Side-chain swaps in a minibinder against an ArnR1-like protein

The binder covers a mostly helical surface of its target, an ArnR1-like winged helix-turn-helix domain-containing protein from Bacillota. Aromatic and aliphatic side chains share this surface with small polar groups and a few charges. All structures and binding outcomes here are computed predictions, not measurements.

Target sequence: MVNQFPLQGDIIFDAKPDAVPYNYRISYKVSQLCLIMYICGWGTSCSLIKLHMISFALLSQKNMDNLLEFSDKTNESVVVRFDPAVNRALTYAVAYGFVVQQQNGNYKLTDQGKNFAERIKLAGDLMVTEIRELTDLSKRLTESRIKELTEIWRDRHAED

Starting binder, 84 residues: SKSPLEVLLEFLERATAEHDRLVREEGLSPEEAAARLAPRVQEALREFKRQADIVDLLRVLIHGKSNIPPELFEVISEFIRRWN

Predicted structure:
């Protein structure tokens, strides 16, 4: 029996202006993205969508709970806001030599990026809450699950 | 004595204030102000690197109270790019 439910993912595009200092936002976001790839990526690799979904989940416990339920298939709905700061920070991360974009479009940590993320974790006093939440999420959000969502989103057309 | 992190934090606060002064009081563009400060910023970062690592620099950048102008941040970013 094939039990394929229609995915009911709500994707919100959010282009809100940054109220936080530029240097803080870039430095924090580069670090956050490296941690996401290190902890939640298969082979330290993540699609752009996955990076956005997890970054949004880190903004609140409610967002993370929703992502966990979506990942575990106990909820077919997920809310995602795409933050331009993620894309901007990836540009810096690539320039710094921490991240490389693969041929399939996914982002992967370099050896330098893995070392950077590992040292943040080992410091014990940096981004402790984020690391705890990412460790709880681990690899439960799969690229396959995300592909299911994005295929439904493409079928609905962008006018929604 | 002050830790390397405190030394760099205080330096970046002064550099941010001087950048603002150069733009506001002397009429330089933000880019010109950053270019004038770049040698001093680079020297401070080189001294920091002798005593600290990239994660320590992250601590300074995330926990610093100063709103570093984007043009000064680009000087720091170029240093990070060449860190190794």
């Amino acid at each position: 029996m094939v039990n394929q439910f229609p995915l009911q993912g709500d994707i919100i595009f959010d282009a809100k202006p940054d109220a936080v200092p530029y240097n803080y936002r870039i430095s924090y976001k580069v670090s956050q993205l490296c941690l996401i790839m290190y902890i939640c990526g298969w082979g330290t690799s993540c699609s752009l969508i996955k990076l956005h979904m997890i970054s949004f989940a880190l903004l609140s416990q409610k967002n993370m709970d929703n992502l966990l339920e979506f990942s575990d298939k106990t909820n077919e709905s997920v809310v995602v806001r795409f933050d331009p700061a993620v894309n901007r920070a990836l540009t810096y991360a690539v320039a710094y030599g921490f991240v490389v974009q693969q041929q399939n479009g996914n982002y992967k940590l370099t050896d330098q990026g893995k070392n950077f993320a590992e040292r943040i974790k080992l410091a014990g006093d940096l981004m402790v809450t984020e690391i705890r939440e990412l460790t709880d999420l681990s690899k439960r959000l799969t690229e396959s699950r995300i592909k299911e969502l994005t295929e439904i989103w493409r079928d609905r057309h962008a006018e929604d | 004595s002050k830790s390397p992190l405190e030394v760099l934090l205080e330096f970046l606060e002064r550099a941010t204030a001087e950048h603002d002064r150069l733009v506001r009081e002397e009429g330089l563009s933000p880019e010109e102000a950053a270019a004038r400060l770049a040698p001093r910023v680079q020297e401070a970062l080189r001294e920091f690197k002798r005593q600290a690592d990239i994660v320590d620099l992250l601590r300074v950048l995330i926990h610093g109270k100063s709103n570093i102008p984007p043009e000064l941040f680009e000087v720091i970013s170029e240093f990070i790019r060449r860190w190794n």

The binder meets the target with helix 3, helix 4 and adjoining loops. Each step makes one swap in the current lead, the best design so far, which at first is the starting binder.

Step 1. The I62Y variant underperforms the current lead in predicted binding. In binder helix 3, I62 rests against target S27 and Y28. Tyrosine keeps both, reaches target Y24 and M127, and forms a hydrogen bond with target S31. The added contacts do not explain the loss, though fitting a large polar ring here may carry a cost of its own. I62 stays.

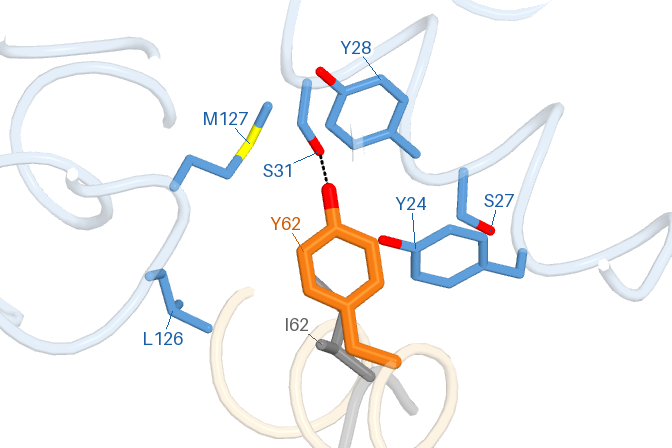
I62Y near target Y24, S27, Y28, S31 and M127, with the old side chain in gray, the new one in orange and target residues in blue. Only one of the repeated predictions is pictured each time, with dashes for its possible hydrogen bonds; a bond that most other predictions lack is treated as absent in the text.

Step 2. R81K in the binder, compared with the current lead, produces tighter predicted binding. The helix 4 arginine lies against target A95, while lysine touches both A95 and Y96. The positive charge is retained and neither residue shows a salt bridge to the target, so the gain may come from the slimmer lysine fitting better beside the aromatic ring. K81 is carried forward.

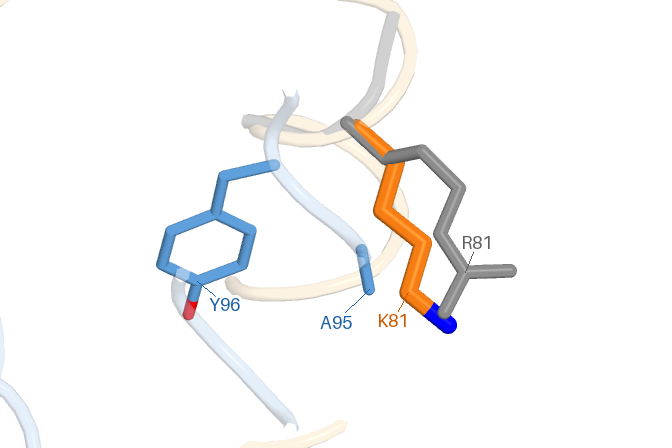
R81K beside target A95 and Y96.

Step 3. The E74V variant is one to drop: it is predicted to bind far worse than the current lead. E74, in binder helix 4, sits against target Y92 and hydrogen-bonds to it. Valine is short, has no polar side-chain group and holds no lasting contact with the target. The binder also shifts, separating its L58 from target S27, its I62 from target Y24 and its N67 from target P21. This suggests that the glutamate helps set the position of the whole binder.

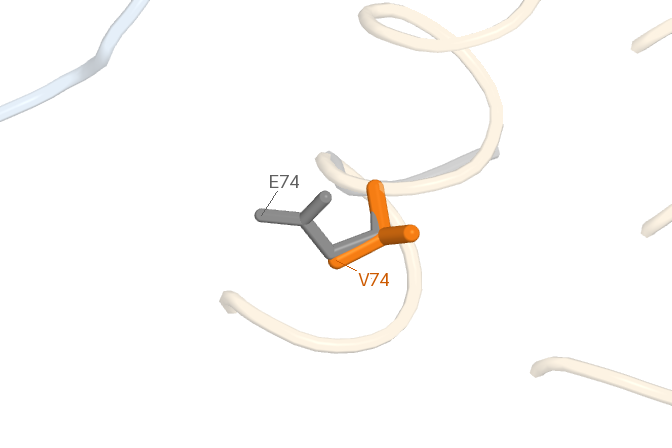
E74V, with the old binder laid onto the new pose and no target residue near enough to draw.

Step 4. The E74D variant's modelled binding falls short of the current lead's. Aspartate keeps the negative charge but is one methylene shorter. It loses the hydrogen bond to target Y92 and only grazes that residue. Charge alone seems insufficient here, and the reach of glutamate probably matters too. E74 stays.

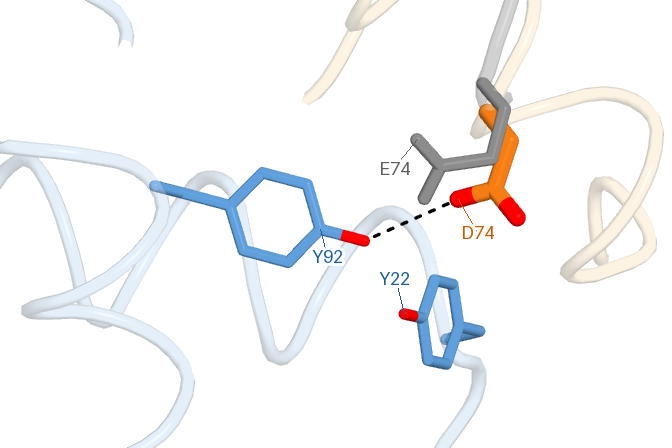
E74D with target Y22 and Y92.

Step 5. R59L, set against the current lead, produces far looser predicted binding. From binder helix 3, R59 forms a salt bridge with target D125 and leans on target L126. The leucine variant cannot be placed reliably, so its contacts are unknown. Leucine could in principle supply nonpolar packing but cannot pair with an aspartate, which makes the missing salt bridge a likely cause. R59 stays.

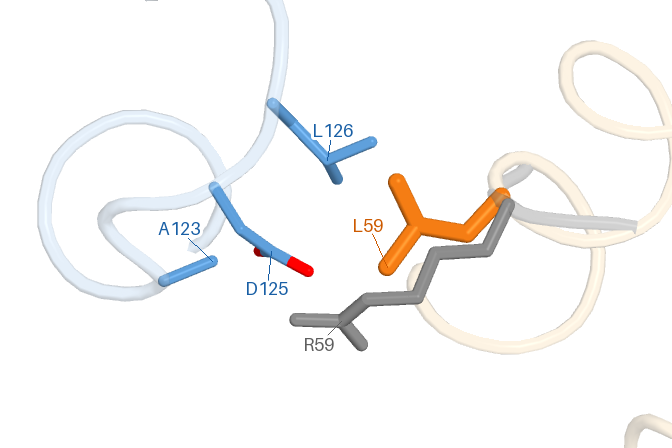
R59L laid onto the earlier design's pose, near target A123, D125 and L126.

Step 6. The F73T variant is dropped, with much weaker computed binding than the current lead. F73 projects from binder helix 4 into a cluster of target Y22, N23, I26 and Y92, joining two stretches that lie far apart in sequence. With threonine, the prediction settles on no dependable arrangement. A small, polar, beta-branched side chain probably cannot cover the surface that the ring does.

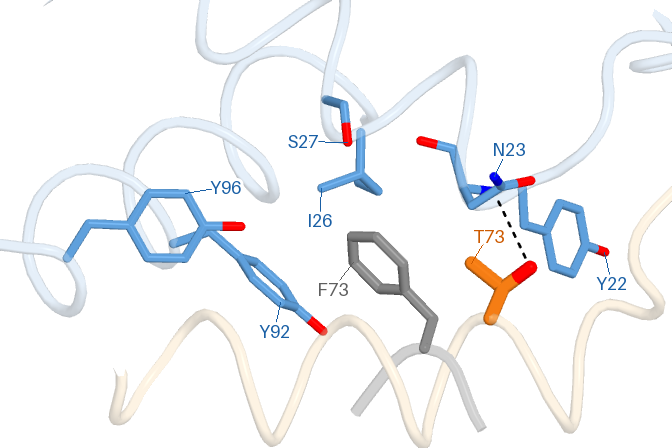
F73T among target Y22, N23, I26 and Y92.

Step 7. The F73A variant greatly underperforms the current lead in predicted binding. Only a methyl group remains of the side chain that met target Y22, N23, I26 and Y92, and the placement is again uncertain. Alanine is nonpolar and well suited to helices, so threonine's polarity and branching cannot account for both results. Loss of the large ring is the simpler explanation, and F73 stays.

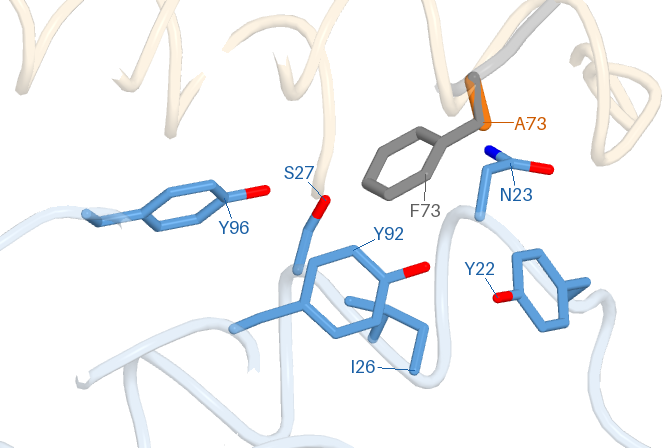
F73A laid onto the earlier design's pose, with target Y22, N23, I26 and Y92.

Step 8. I68Y in the binder gives far looser modelled binding than the current lead. I68 lies in the loop between helices 3 and 4, where it nestles against target N23 and makes a backbone hydrogen bond to it. The variant yields no trustworthy complex. Tyrosine has the same backbone groups, so its bulk may be disturbing the loop shape that presents them. I68 stays.

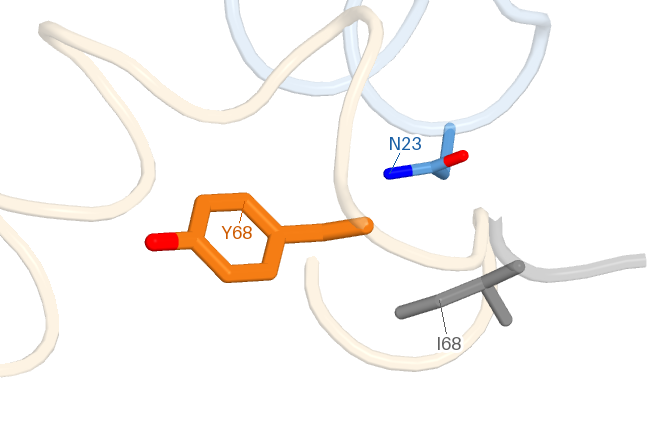
I68Y laid onto the earlier design's pose, next to target N23.

Step 9. The V55Y variant is a drop, expected to bind far worse than the current lead. V55, in binder helix 3, sits against target R119, the same arginine that pairs with binder D53 in the starting design. No reliable binding position emerges with tyrosine. A plausible reading is that the space suits a compact side chain and cannot take a long aromatic one.

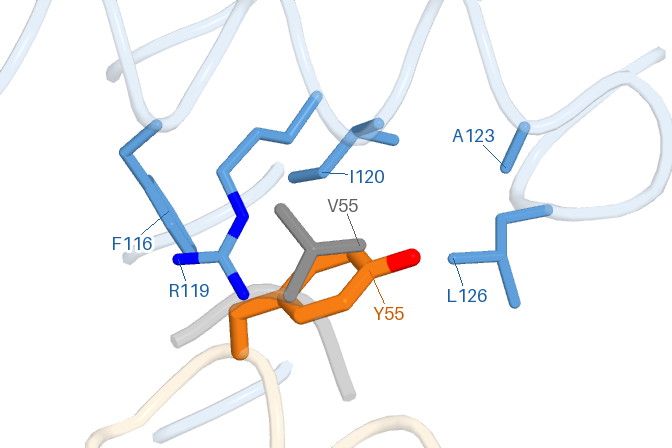
V55Y with target F116, R119, I120, A123 and L126.

Step 10. The S66V variant outperforms the current lead in predicted binding. S66, in the binder loop that also holds I68, only brushes target N23. With valine, the position makes a backbone hydrogen bond to N23, and binder I62 picks up a contact with target S27 that the preceding lead lacks. Valine's side chain cannot hydrogen-bond, so the effect is probably indirect: its branching may hold the loop in a suitable shape. V66 is carried forward with K81.

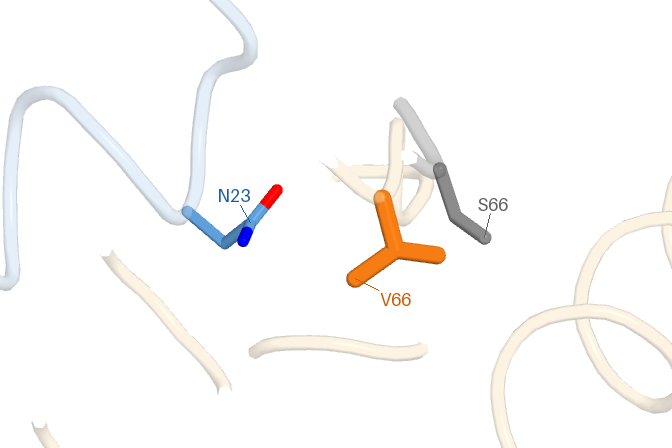
S66V beside target N23, with the old binder laid onto the new pose.

Step 11. I54Y, compared with the current lead, produces much looser computed binding. I54, early in binder helix 3, touches target F116. Tyrosine keeps that contact and adds target F98, but the binder moves on the target. The larger ring may fit only by displacing the rest of the interface, at a cost the new contact does not repay. I54 stays.

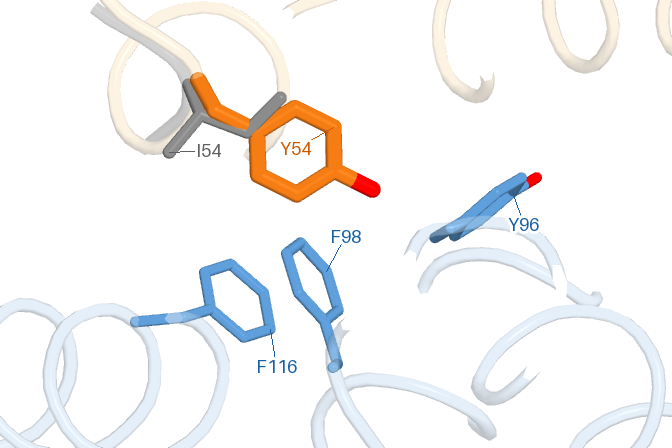
I54Y near target Y96, F98 and F116.

Step 12. The E74D variant, now made with V66 present, is a drop: it is predicted to bind worse than the current lead. This time aspartate keeps the hydrogen bond to target Y92, but it lacks glutamate's packing against that residue. Taken with steps 3 and 4, this suggests that the position needs both a polar tip and enough length to lie along the tyrosine.

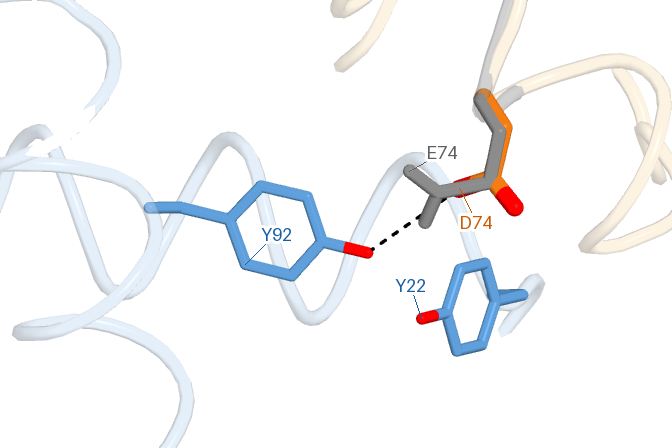
E74D alongside target Y22 and Y92.

Step 13. The E6D variant's predicted binding roughly parallels the current lead's. Position 6 is in binder helix 1, and neither glutamate nor aspartate keeps a consistent contact with the target. The same shortening that costs binding in the predictions at position 74 seems to matter little where the side chain has no target partner. The lead keeps E6.

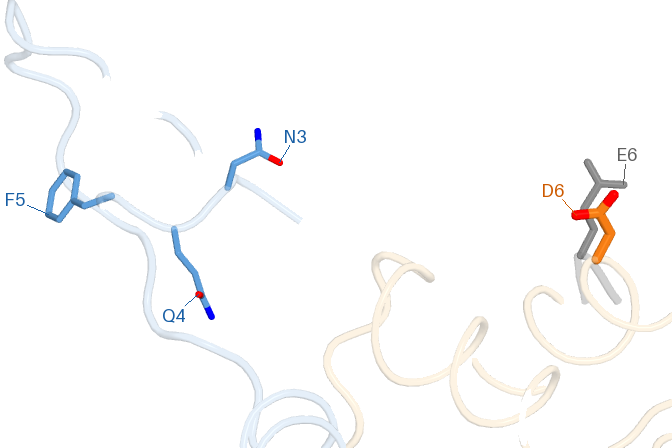
E6D with target N3, Q4 and F5.

Step 14. F73A, repeated in the current lead that carries V66, produces far looser predicted binding. The ring that contacts target Y22, N23, I26 and Y92 is removed, and once more the binder has no well-defined placement. The extra loop hydrogen bond apparently cannot compensate for it. F73 stays.

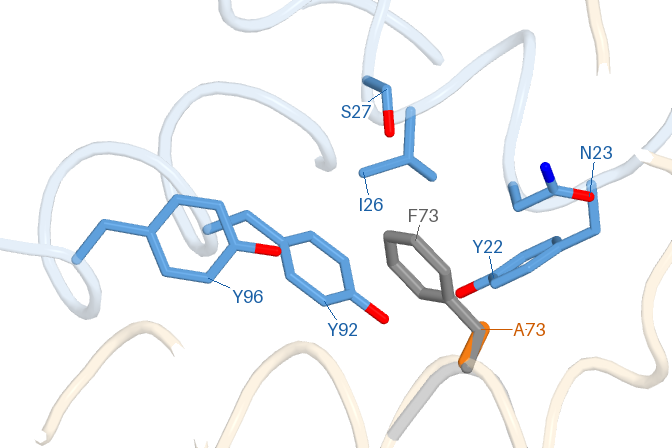
F73A overlaid on the earlier design's pose, near target Y22, N23, I26 and Y92.

Step 15. The L58F variant is a keeper, predicted to bind better than the current lead. In binder helix 3, L58 contacts target S27, S31 and I120. Phenylalanine keeps S27 and trades the other two for target V30, Y96, F98 and F116. Its neighbours adjust: binder D53 gains packing against target R119, and binder V55 against target F116 and I120, while binder R59 loses touch with target L126. The ring probably suits this largely aromatic patch better than leucine does. F58 is carried forward.

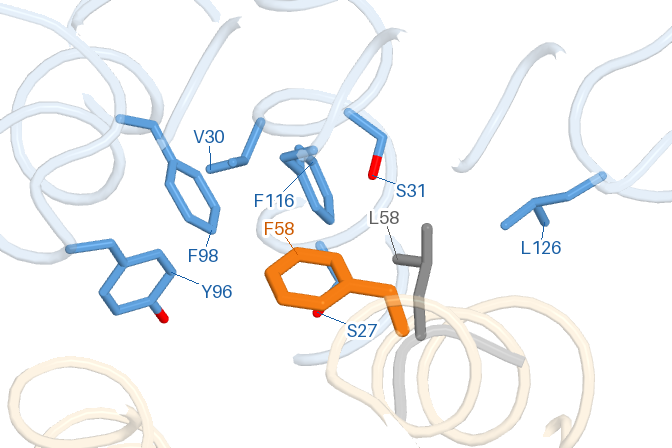
L58F among target S27, V30, S31, Y96, F98 and F116.

Step 16. The S77F variant falls far below the current lead in modelled binding. S77, in binder helix 4, fits against target Y92 and Y96 and hydrogen-bonds to Y96. Phenylalanine touches both tyrosines and adds target A95, but gives up the hydrogen bond. The lost hydroxyl, crowding by the ring, or both could be responsible, and this swap does not separate them. S77 stays.

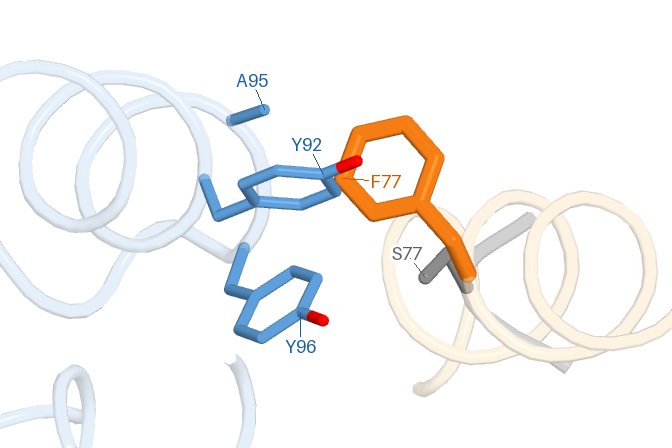
S77F beside target Y92, A95 and Y96.

Step 17. R59F in the binder, compared with the current lead, produces far looser predicted binding. In this lead, the arginine's only steady contact is its salt bridge with target D125, and the phenylalanine variant cannot be positioned with confidence. An aliphatic and an aromatic replacement now fare similarly, which points to the positive charge as the important feature. R59 stays.

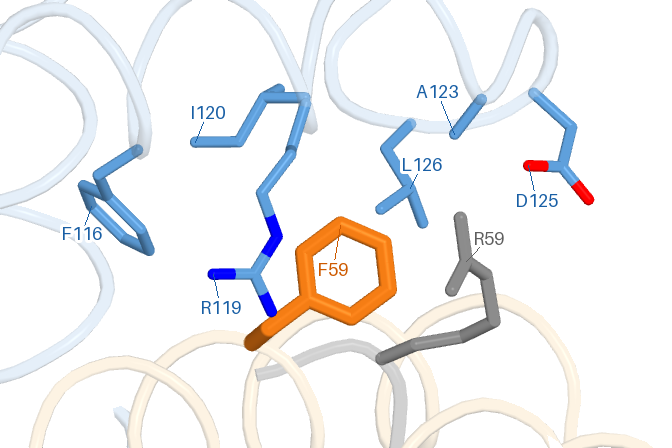
R59F near target R119, A123, D125 and L126.

The best design overall carries R81K, S66V and L58F. It is predicted to bind far better than the starting binder, and its interface is modelled with confidence.

Final binder: SKSPLEVLLEFLERATAEHDRLVREEGLSPEEAAARLAPRVQEALREFKRQADIVDLFRVLIHGKVNIPPELFEVISEFIKRWN

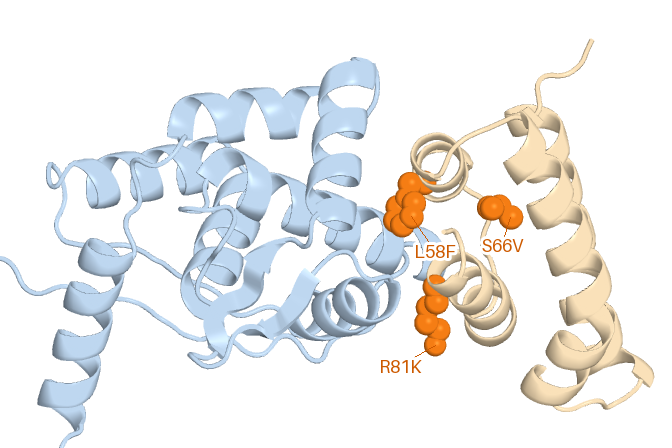
The whole final complex, with the target in pale blue, the binder in pale orange and the side chains that differ from the start as orange spheres.

On binder helix 3, the predictions favor phenylalanine at 58, facing target V30, Y96, F98 and F116, and arginine at 59, paired with target D125. Around these they favor compact aliphatic residues: binder I54 and V55 by target F116, and binder I62 by target S27 and Y28. Tyrosine is disfavored at all three of those positions.

In the binder loop, the predictions favor beta-branched V66 and I68, each with a backbone hydrogen bond to target N23. On helix 4 they favor the ring of F73 against target Y22, N23, I26 and Y92, the full length of E74 reaching target Y92, the small hydroxyl-bearing S77 at target Y96, and lysine over arginine at 81 beside target A95 and Y96.

By these predictions, the changes to avoid in the binder are shrinking 73, shortening 74, replacing the charge at 59 with a hydrophobic group, and putting bulky rings at 54, 55, 62, 68 or 77. Touching more of the target is not enough by itself: new rings at 54, 58, 62 and 77 all reach additional target residues, yet only the one at 58 improves predicted binding.